The target was a bacterial protein containing a TfoX N-terminal domain. Its binding site was a hydrophobic patch, rich in phenylalanine and methionine, with several lysines around it. The binder was a 68-residue miniprotein that met this surface with two helices.

Target sequence: MGTKGDKLTPVSQAAAEQLVSRLAKVEGISAKKMFGGHGIFHQGKMFGIVDSKGNVYFKVNDSSYKKYAEQDSHKHGKMPYYSVPVKVLENEVTLLEWAWESIEISKL

Starting binder sequence: QSPFASLKPEDIAFVKDLKYLLEKKKGSPKEFEKGKKEVFEIVREYGKRRGQEKPLLLLAKELIKKLQ

Structure prediction before any mutation:
Amino acid sequence: MGTKGDKLTPVSQAAAEQLVSRLAKVEGISAKKMFGGHGIFHQGKMFGIVDSKGNVYFKVNDSSYKKYAEQDSHKHGKMPYYSVPVKVLENEVTLLEWAWESIEISKL
Amino acid sequence: QSPFASLKPEDIAFVKDLKYLLEKKKGSPKEFEKGKKEVFEIVREYGKRRGQEKPLLLLAKELIKKLQ
């Protein structure tokens, strides 16, 4: 039985689809398959990542990363992306607010 | 004058983010080559939207070449 591969996991695809659906009030949100997971884009510019395990990350800057770190979020390698806290993912209004912040950061 | 002089800092940062994602795959040659294609596809589509396809693709190629 061959299990070798980098196939897109059902978990990553489900998480990316759900995230895009939940952010649908923001026009221009899309997901693209990449690196075994998904990049999350606003008008073609990436502001989020869903990794192969379904973990969601948003882009941060020097002023915004602290609220992520205070919630025990972790940085995605050397990139300015932090895992989105569970409490943020559980609240539709907060999720939209934090996503919009990351969208604005991606355009600086 | 740099061939990248027309690019905005935000677009350069975007290509750099993609390059960092690809860099994480350097230890897996098959995944690295697959990732290169993914980066070029994303940069091409974004570049078309920005009217900057050629310089953004050149930037991606140069950044990825340096990962070798």

In the starting model, the binder's first helix laid Phe14, Leu18, Leu21 and Leu22 across a patch that included target Phe35, Phe41, Met46 and Met79. Its second helix reached target Met34 and Phe35 in a loop, as well as Lys32 and Lys45 in strands.

All structures and effects came from comparing computed models, and none was measured. Each variant carried one mutation in the template, the best design up to that point, and a mutation was kept only if it improved predicted binding.

## Glutamate 10 to glutamine

For the glutamate 10 to glutamine variant, predicted binding stayed about the same. In the first helix, Glu10 had touched target Lys45 and Lys107 and formed a backbone hydrogen bond to Lys45. Glutamine keeps the length but removes the charge, so the charge appeared dispensable here, although the variant's placement was uncertain. The template retained Glu10.

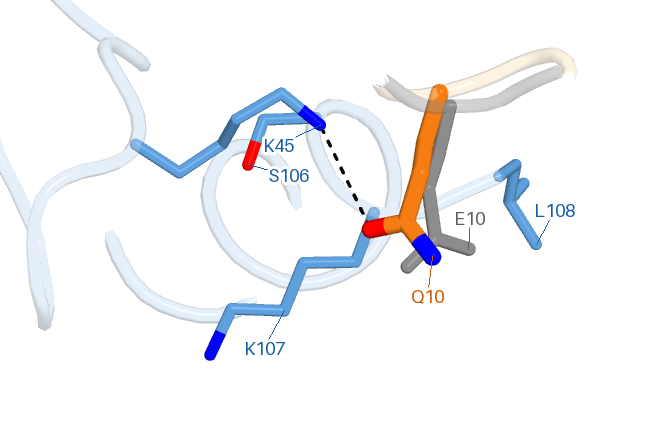
Glutamate 10 (gray) to glutamine (orange), with target Lys45, Ser106, Lys107 and Leu108 in blue. Only one of the repeated predictions is pictured each time, with dashes for its possible hydrogen bonds; the discussion ignores those that don't recur across predictions.

## Glutamate 38 to asparagine

Compared with the template, glutamate 38 to asparagine had a negative computed effect on binding. From the second helix, Glu38 had rested against target Met34 and hydrogen-bonded to the backbone of Phe35. The shorter, neutral asparagine may have been unable to keep that bond, but the variant could not be positioned reliably. It was set aside.

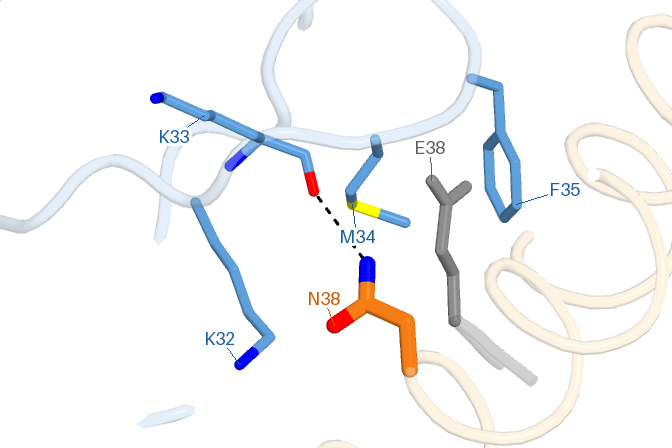
Glutamate 38 to asparagine, with target Lys32, Lys33, Met34 and Phe35.

## Phenylalanine 14 to tyrosine

Phenylalanine 14 to tyrosine amounted to a downgrade in predicted binding. The Phe14 ring, on the first helix, had sat against target Phe41, Lys45 and Met46. Tyrosine adds a hydroxyl that needs both room and a polar partner, which this largely nonpolar spot may have lacked. No dependable model of the complex was obtained, and Phe14 stayed.

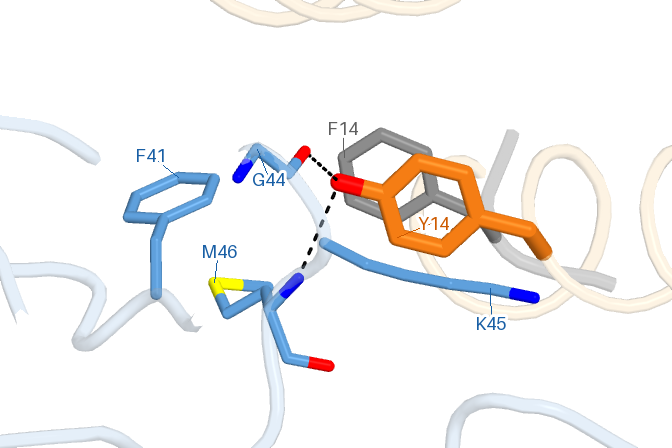
Phenylalanine 14 to tyrosine, with target Phe41, Gly44, Lys45 and Met46.

## Lysine 34 to threonine

Of the template and the lysine 34 to threonine variant, neither was predicted to be the better binder. Lys34, in the second helix, had formed a salt bridge with target Asp6. Threonine cannot make that ion pair, which suggested that it contributed little, though the new contacts were uncertain. The mutation was not kept.

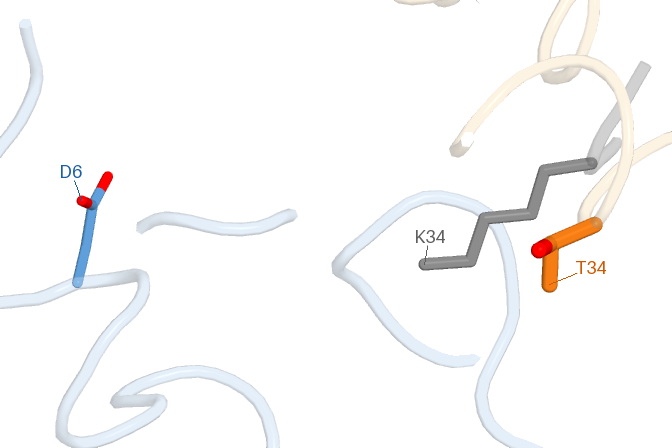
Lysine 34 to threonine, with target Asp6.

## Valine 39 to methionine

For the valine 39 to methionine variant, predicted binding improved. Both side chains contacted target Phe35 from the second helix, and the longer, more flexible methionine may have fitted the ring better. Binder Leu18 also gained contact with target Met34.

Other shifts looked less helpful. Binder Glu10 lost its backbone hydrogen bond to target Lys45 and its contact with Lys107, while binder Phe14 left Lys45 and binder Arg50 brought a like charge near it. The variant nevertheless became the template.

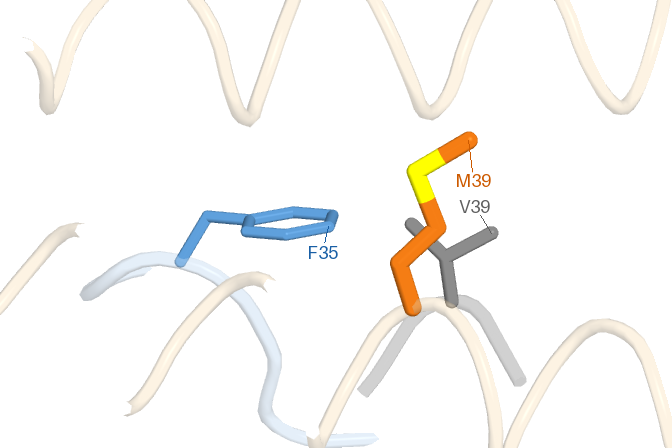
Valine 39 to methionine, with target Phe35.

## Glutamate 38 to aspartate

Against the new template, the computed outcome of glutamate 38 to aspartate was negative for binding. Aspartate preserves the charge but is one methylene shorter, so the hydrogen bond to the backbone of target Phe35 may have depended on reach. The variant's binding mode was too uncertain to confirm this, and Glu38 remained.

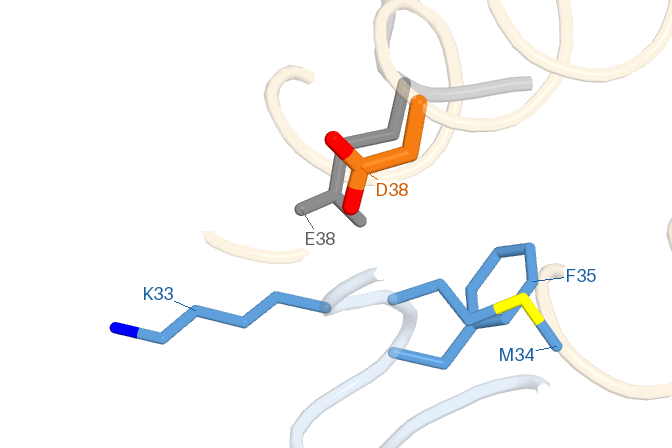
Glutamate 38 to aspartate, with target Lys33, Met34 and Phe35.

## Leucine 22 to tryptophan

Leucine 22 to tryptophan was a step down in modelled binding. Like leucine, tryptophan lay against target Phe35 from the first helix. Binder Glu38 gained contact with the same residue, and binder Tyr20 gained a hydrogen bond to the backbone of target Lys78. These gains did not explain the decline, although the indole may have been too bulky for the position. The variant was discarded.

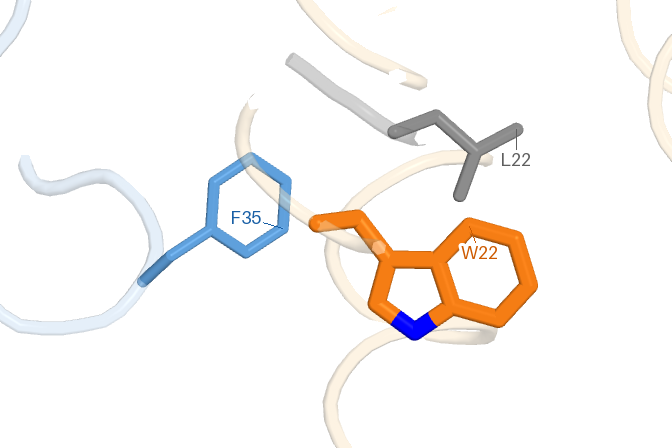
Leucine 22 to tryptophan, with target Phe35.

## Aspartate 17 to isoleucine

Of the template and the aspartate 17 to isoleucine variant, the template was by far the better predicted binder, and it was retained. Asp17, in the first helix, had touched target Met79, and in the starting model it had also paired with target Lys59. A branched hydrocarbon could offer that nearby charge no partner. This was a plausible cause of the loss, but the variant had no trustworthy placement.

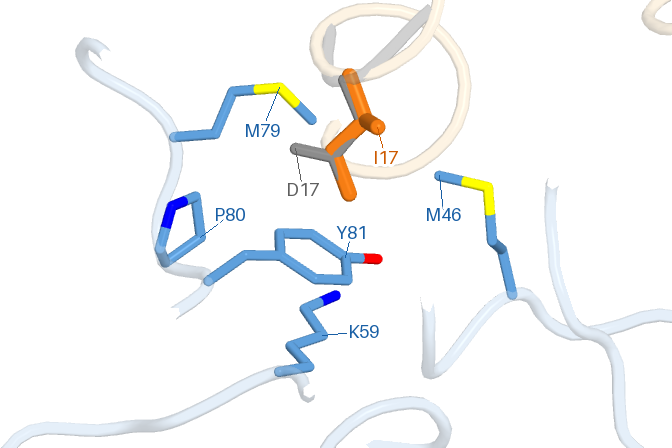
Aspartate 17 to isoleucine, laid onto the template's pose, with target Met46, Lys59, Met79 and Tyr81.

## Glutamate 38 to leucine

For the glutamate 38 to leucine variant, predicted binding deteriorated sharply. The leucine side chain cannot hydrogen-bond to the backbone of target Phe35 as glutamate had. Although the new contacts were unresolved, the result suggested that this position needed a polar group despite its hydrophobic neighbours. Glu38 was kept.

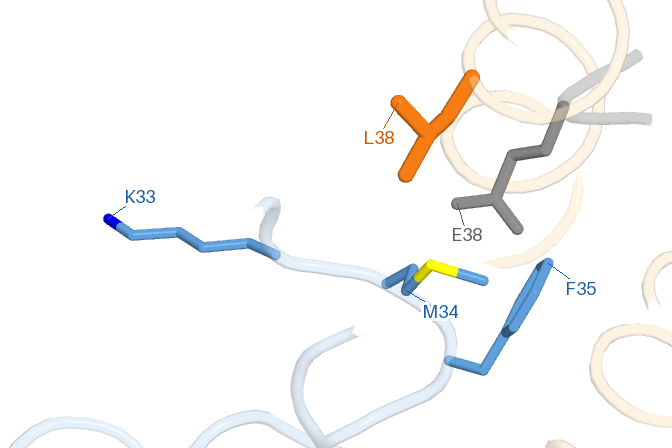
Glutamate 38 to leucine, with target Lys33, Met34 and Phe35.

## Aspartate 11 to glutamine

Relative to the template, aspartate 11 to glutamine was computed to weaken binding. Asp11, in the first helix, had only grazed target Lys45, and glutamine found no lasting partner. Charges attract without close packing, so removing an acid near that lysine may still have been costly. New contacts from binder Tyr20 to target Gly77 and the Lys78 backbone did not compensate, and the mutation was dropped.

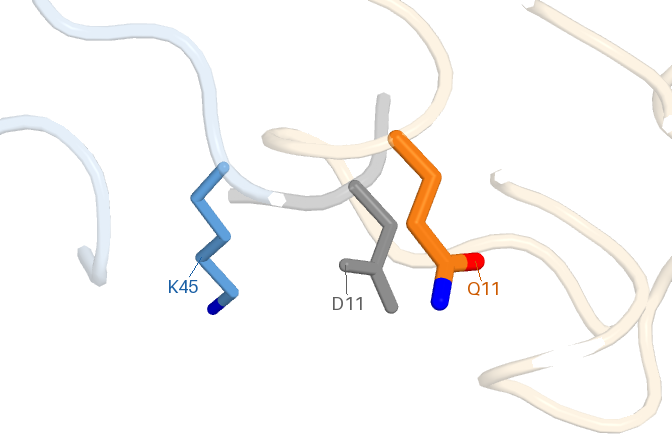
Aspartate 11 to glutamine, with target Lys45.

## Lysine 24 to glutamate

Lysine 24 to glutamate represented a large upgrade in predicted binding. Lys24, in the first helix, had simply leaned on target His76, whereas glutamate formed a hydrogen bond to it. In addition, binder Glu23 gained a salt bridge with target Lys78, and binder Asp17 gained contact with target Tyr81. The charge reversal probably suited this loop, with its histidine and lysine, and helped neighbouring residues engage. Glu24 joined Met39 in the template.

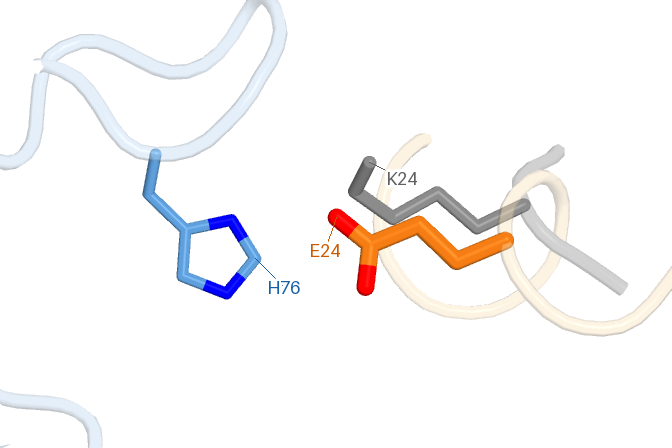
Lysine 24 to glutamate, with target His76.

## Glycine 35 to alanine

Between the template and the glycine 35 to alanine variant, the prediction favored neither. Binder Gly35, in the second helix, had scarcely reached target Phe35. The added methyl group settled against that residue, but binder Leu18 lost contact with target Met34, and the two changes may have cancelled. The template was unchanged.

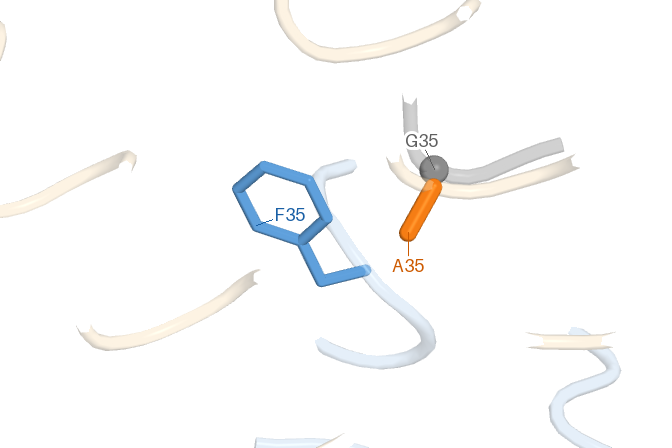
Binder glycine 35 to alanine, with target Phe35.

## Glutamate 24 to histidine

For the glutamate 24 to histidine variant, modelled binding fell steeply. Histidine made no consistent contact where glutamate had bonded to target His76. The salt bridge from binder Glu23 to target Lys78 also disappeared, as did the hydrogen bond and packing between binder Asp17 and target Tyr81. Binder Tyr20 and Tyr46 gained hydrogen bonds, but these did not make up the difference. With lysine and histidine both inferior, a carboxylate appeared to be the useful feature, and Glu24 stayed.

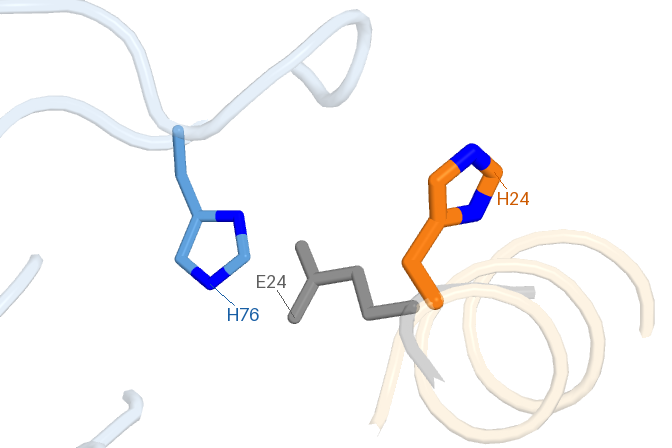
Glutamate 24 to histidine, with target His76.

## Tyrosine 46 to glycine

Set against the template, tyrosine 46 to glycine gave a negative computed result for binding. Tyr46, in the second helix, had lain against target Lys45, while glycine held no contact. Binder Phe14 also lost its packing with target Phe41 and Met46, although binder Arg50 gained a hydrogen bond to the backbone of target Gly44. Removing the ring may have loosened this end of the interface, and glycine also tends to destabilize helices. Tyr46 was retained.

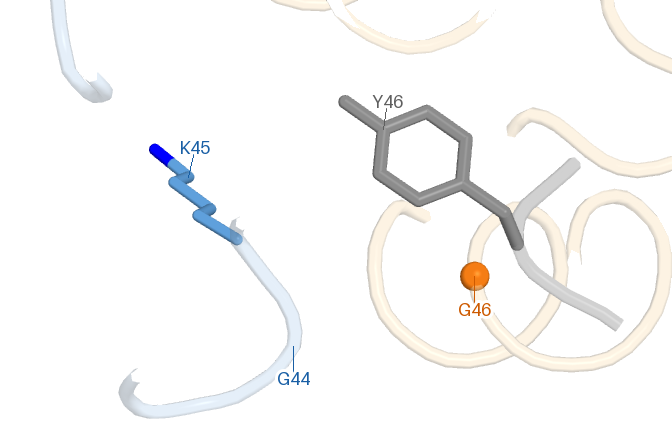
Tyrosine 46 to glycine, with target Gly44 and Lys45.

## Leucine 22 to valine

Leucine 22 to valine counted as an upgrade in predicted binding. Valine still touched target Phe35, and binder Ile42 now reached that residue too, although binder Leu18 lost contact with target Met34. Valine thus ranked above leucine, which had ranked above tryptophan. A smaller side chain may have let the two helices close more comfortably around target Phe35. Val22 was carried forward.

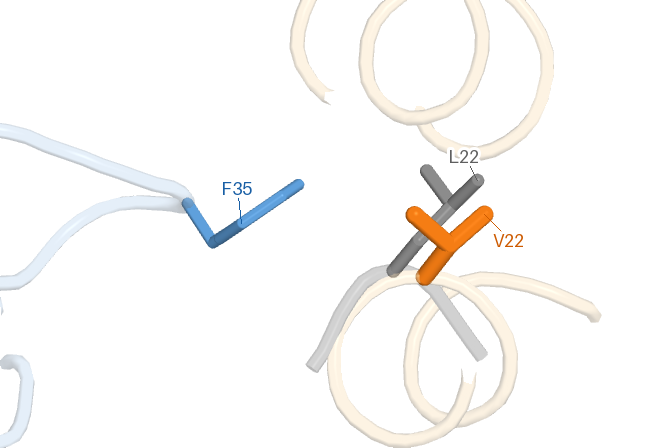
Leucine 22 to valine, with target Phe35.

## Isoleucine 42 to valine

Of the template and the isoleucine 42 to valine variant, the template was expected to bind better. From the second helix, Ile42 had contacted target Lys32, Met34 and Phe35. Valine kept the first two but exchanged Phe35 for Phe41. Binder Glu38 lost its packing with target Phe35, and binder Asp17 with target Met46, while binder Glu10 traded a salt bridge to target Lys45 for a backbone hydrogen bond and other contacts. Isoleucine's extra carbon apparently helped seat the binder, and it was kept.

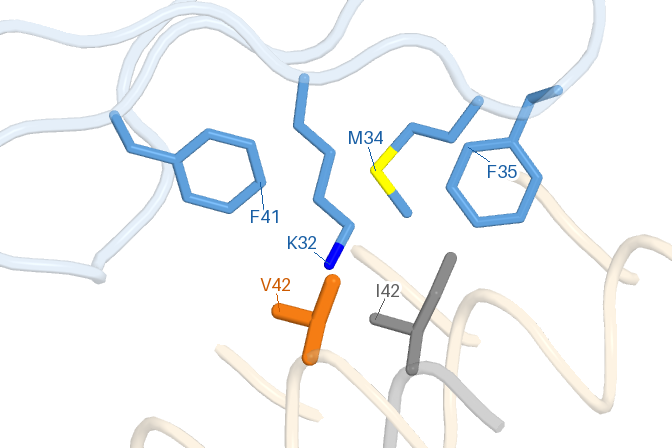
Isoleucine 42 to valine, with target Lys32, Met34, Phe35 and Phe41.

## Aspartate 17 to leucine

For the aspartate 17 to leucine variant, predicted binding deteriorated greatly. In this template, Asp17 touched target Met46, Met79 and Tyr81 and hydrogen-bonded to the tyrosine. Leucine has a similar branched shape without the polar atoms, and its variant could not be placed with confidence. As with isoleucine, loss of the carboxylate was the likely cause. Asp17 remained.

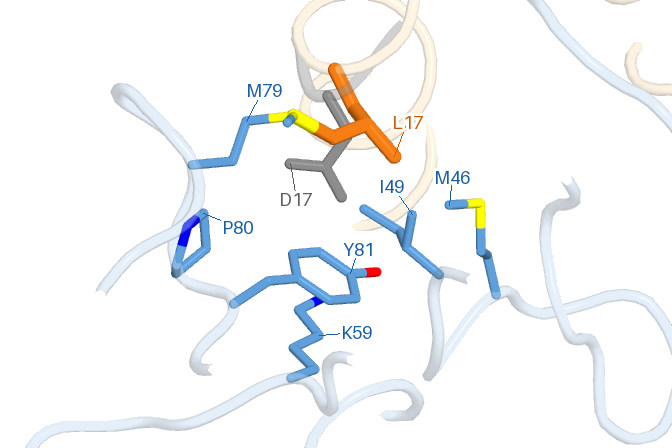
Aspartate 17 to leucine, with target Met46, Lys59, Met79 and Tyr81.

## Glutamate 38 to aspartate in a different template

Computed against the template that now held Val22 and Glu24, glutamate 38 to aspartate was strongly negative for binding. Glutamate had packed against target Met34 and Phe35 and bonded to the Phe35 backbone. Aspartate only brushed both residues and lacked the bond. Binder Leu18 and Met39 also lost contact with target Phe35, and binder Asp17 with target Met46. This supported the inference that charge without reach was insufficient, and the mutation was again rejected.

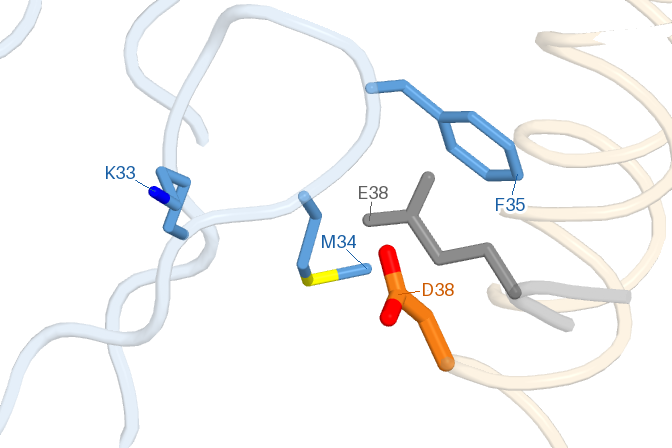
Glutamate 38 to aspartate, with target Lys33, Met34 and Phe35.

## Leucine 18 to phenylalanine

Leucine 18 to phenylalanine was a step up in predicted binding. In the template, this first-helix leucine had touched only target Phe35, whereas phenylalanine reached Met34, Phe35, Phe41 and Met46. Aromatic rings pack well against other rings and methionine, and this one probably filled the patch more completely. Binder Phe14 gave up its contact with target Met46, and binder Met39 and Ile42 theirs with target Phe35. The mutation was kept.

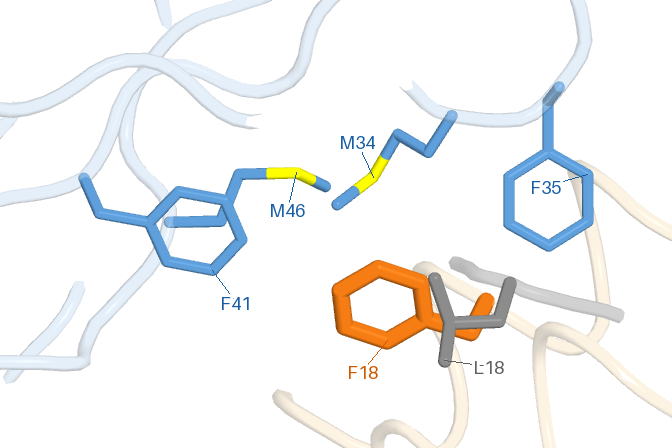
Leucine 18 to phenylalanine, with target Met34, Phe35, Phe41 and Met46.

## The resulting design

The best design combined leucine 18 to phenylalanine, leucine 22 to valine, lysine 24 to glutamate and valine 39 to methionine. It was predicted to bind far better than the starting design, and its interface was modelled with confidence.

Final binder sequence: QSPFASLKPEDIAFVKDFKYLVEEKKGSPKEFEKGKKEMFEIVREYGKRRGQEKPLLLLAKELIKKLQ

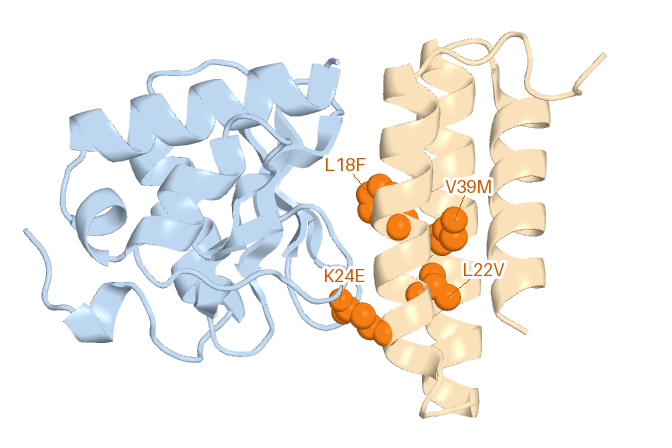
The final complex, with the target in pale blue, the binder in pale orange and the side chains that differ from the start as orange spheres.

The predictions favored a hydrophobic centre sized position by position. On the binder, this meant phenylalanine at 18 to span the target's aromatic and methionine patch, phenylalanine at 14 beside target Phe41, a compact valine at 22 against target Phe35, and isoleucine at 42 against target Lys32 and Met34. Methionine was preferred to valine at 39, although it no longer made a steady target contact in the final model. Binder Tyr46 covered target Lys45.

Around this centre, the models favored acids with specific partners. Binder Asp17 paired with target Lys59 and Tyr81, Glu24 with target His76, and Glu38, which appeared to need its full length, with the backbone of target Phe35. Aspartate was also preferred to glutamine at 11, whereas the mutations tried at 10, 34 and 35 made little difference.

The largest predicted penalties came from hydrophobic residues at 17 or 38, histidine at 24 and, in the later template, a shortened acid at 38. The predictions also argued against added bulk at 22, a hydroxyl on the ring at 14, and trimming the side chains at 42 or 46.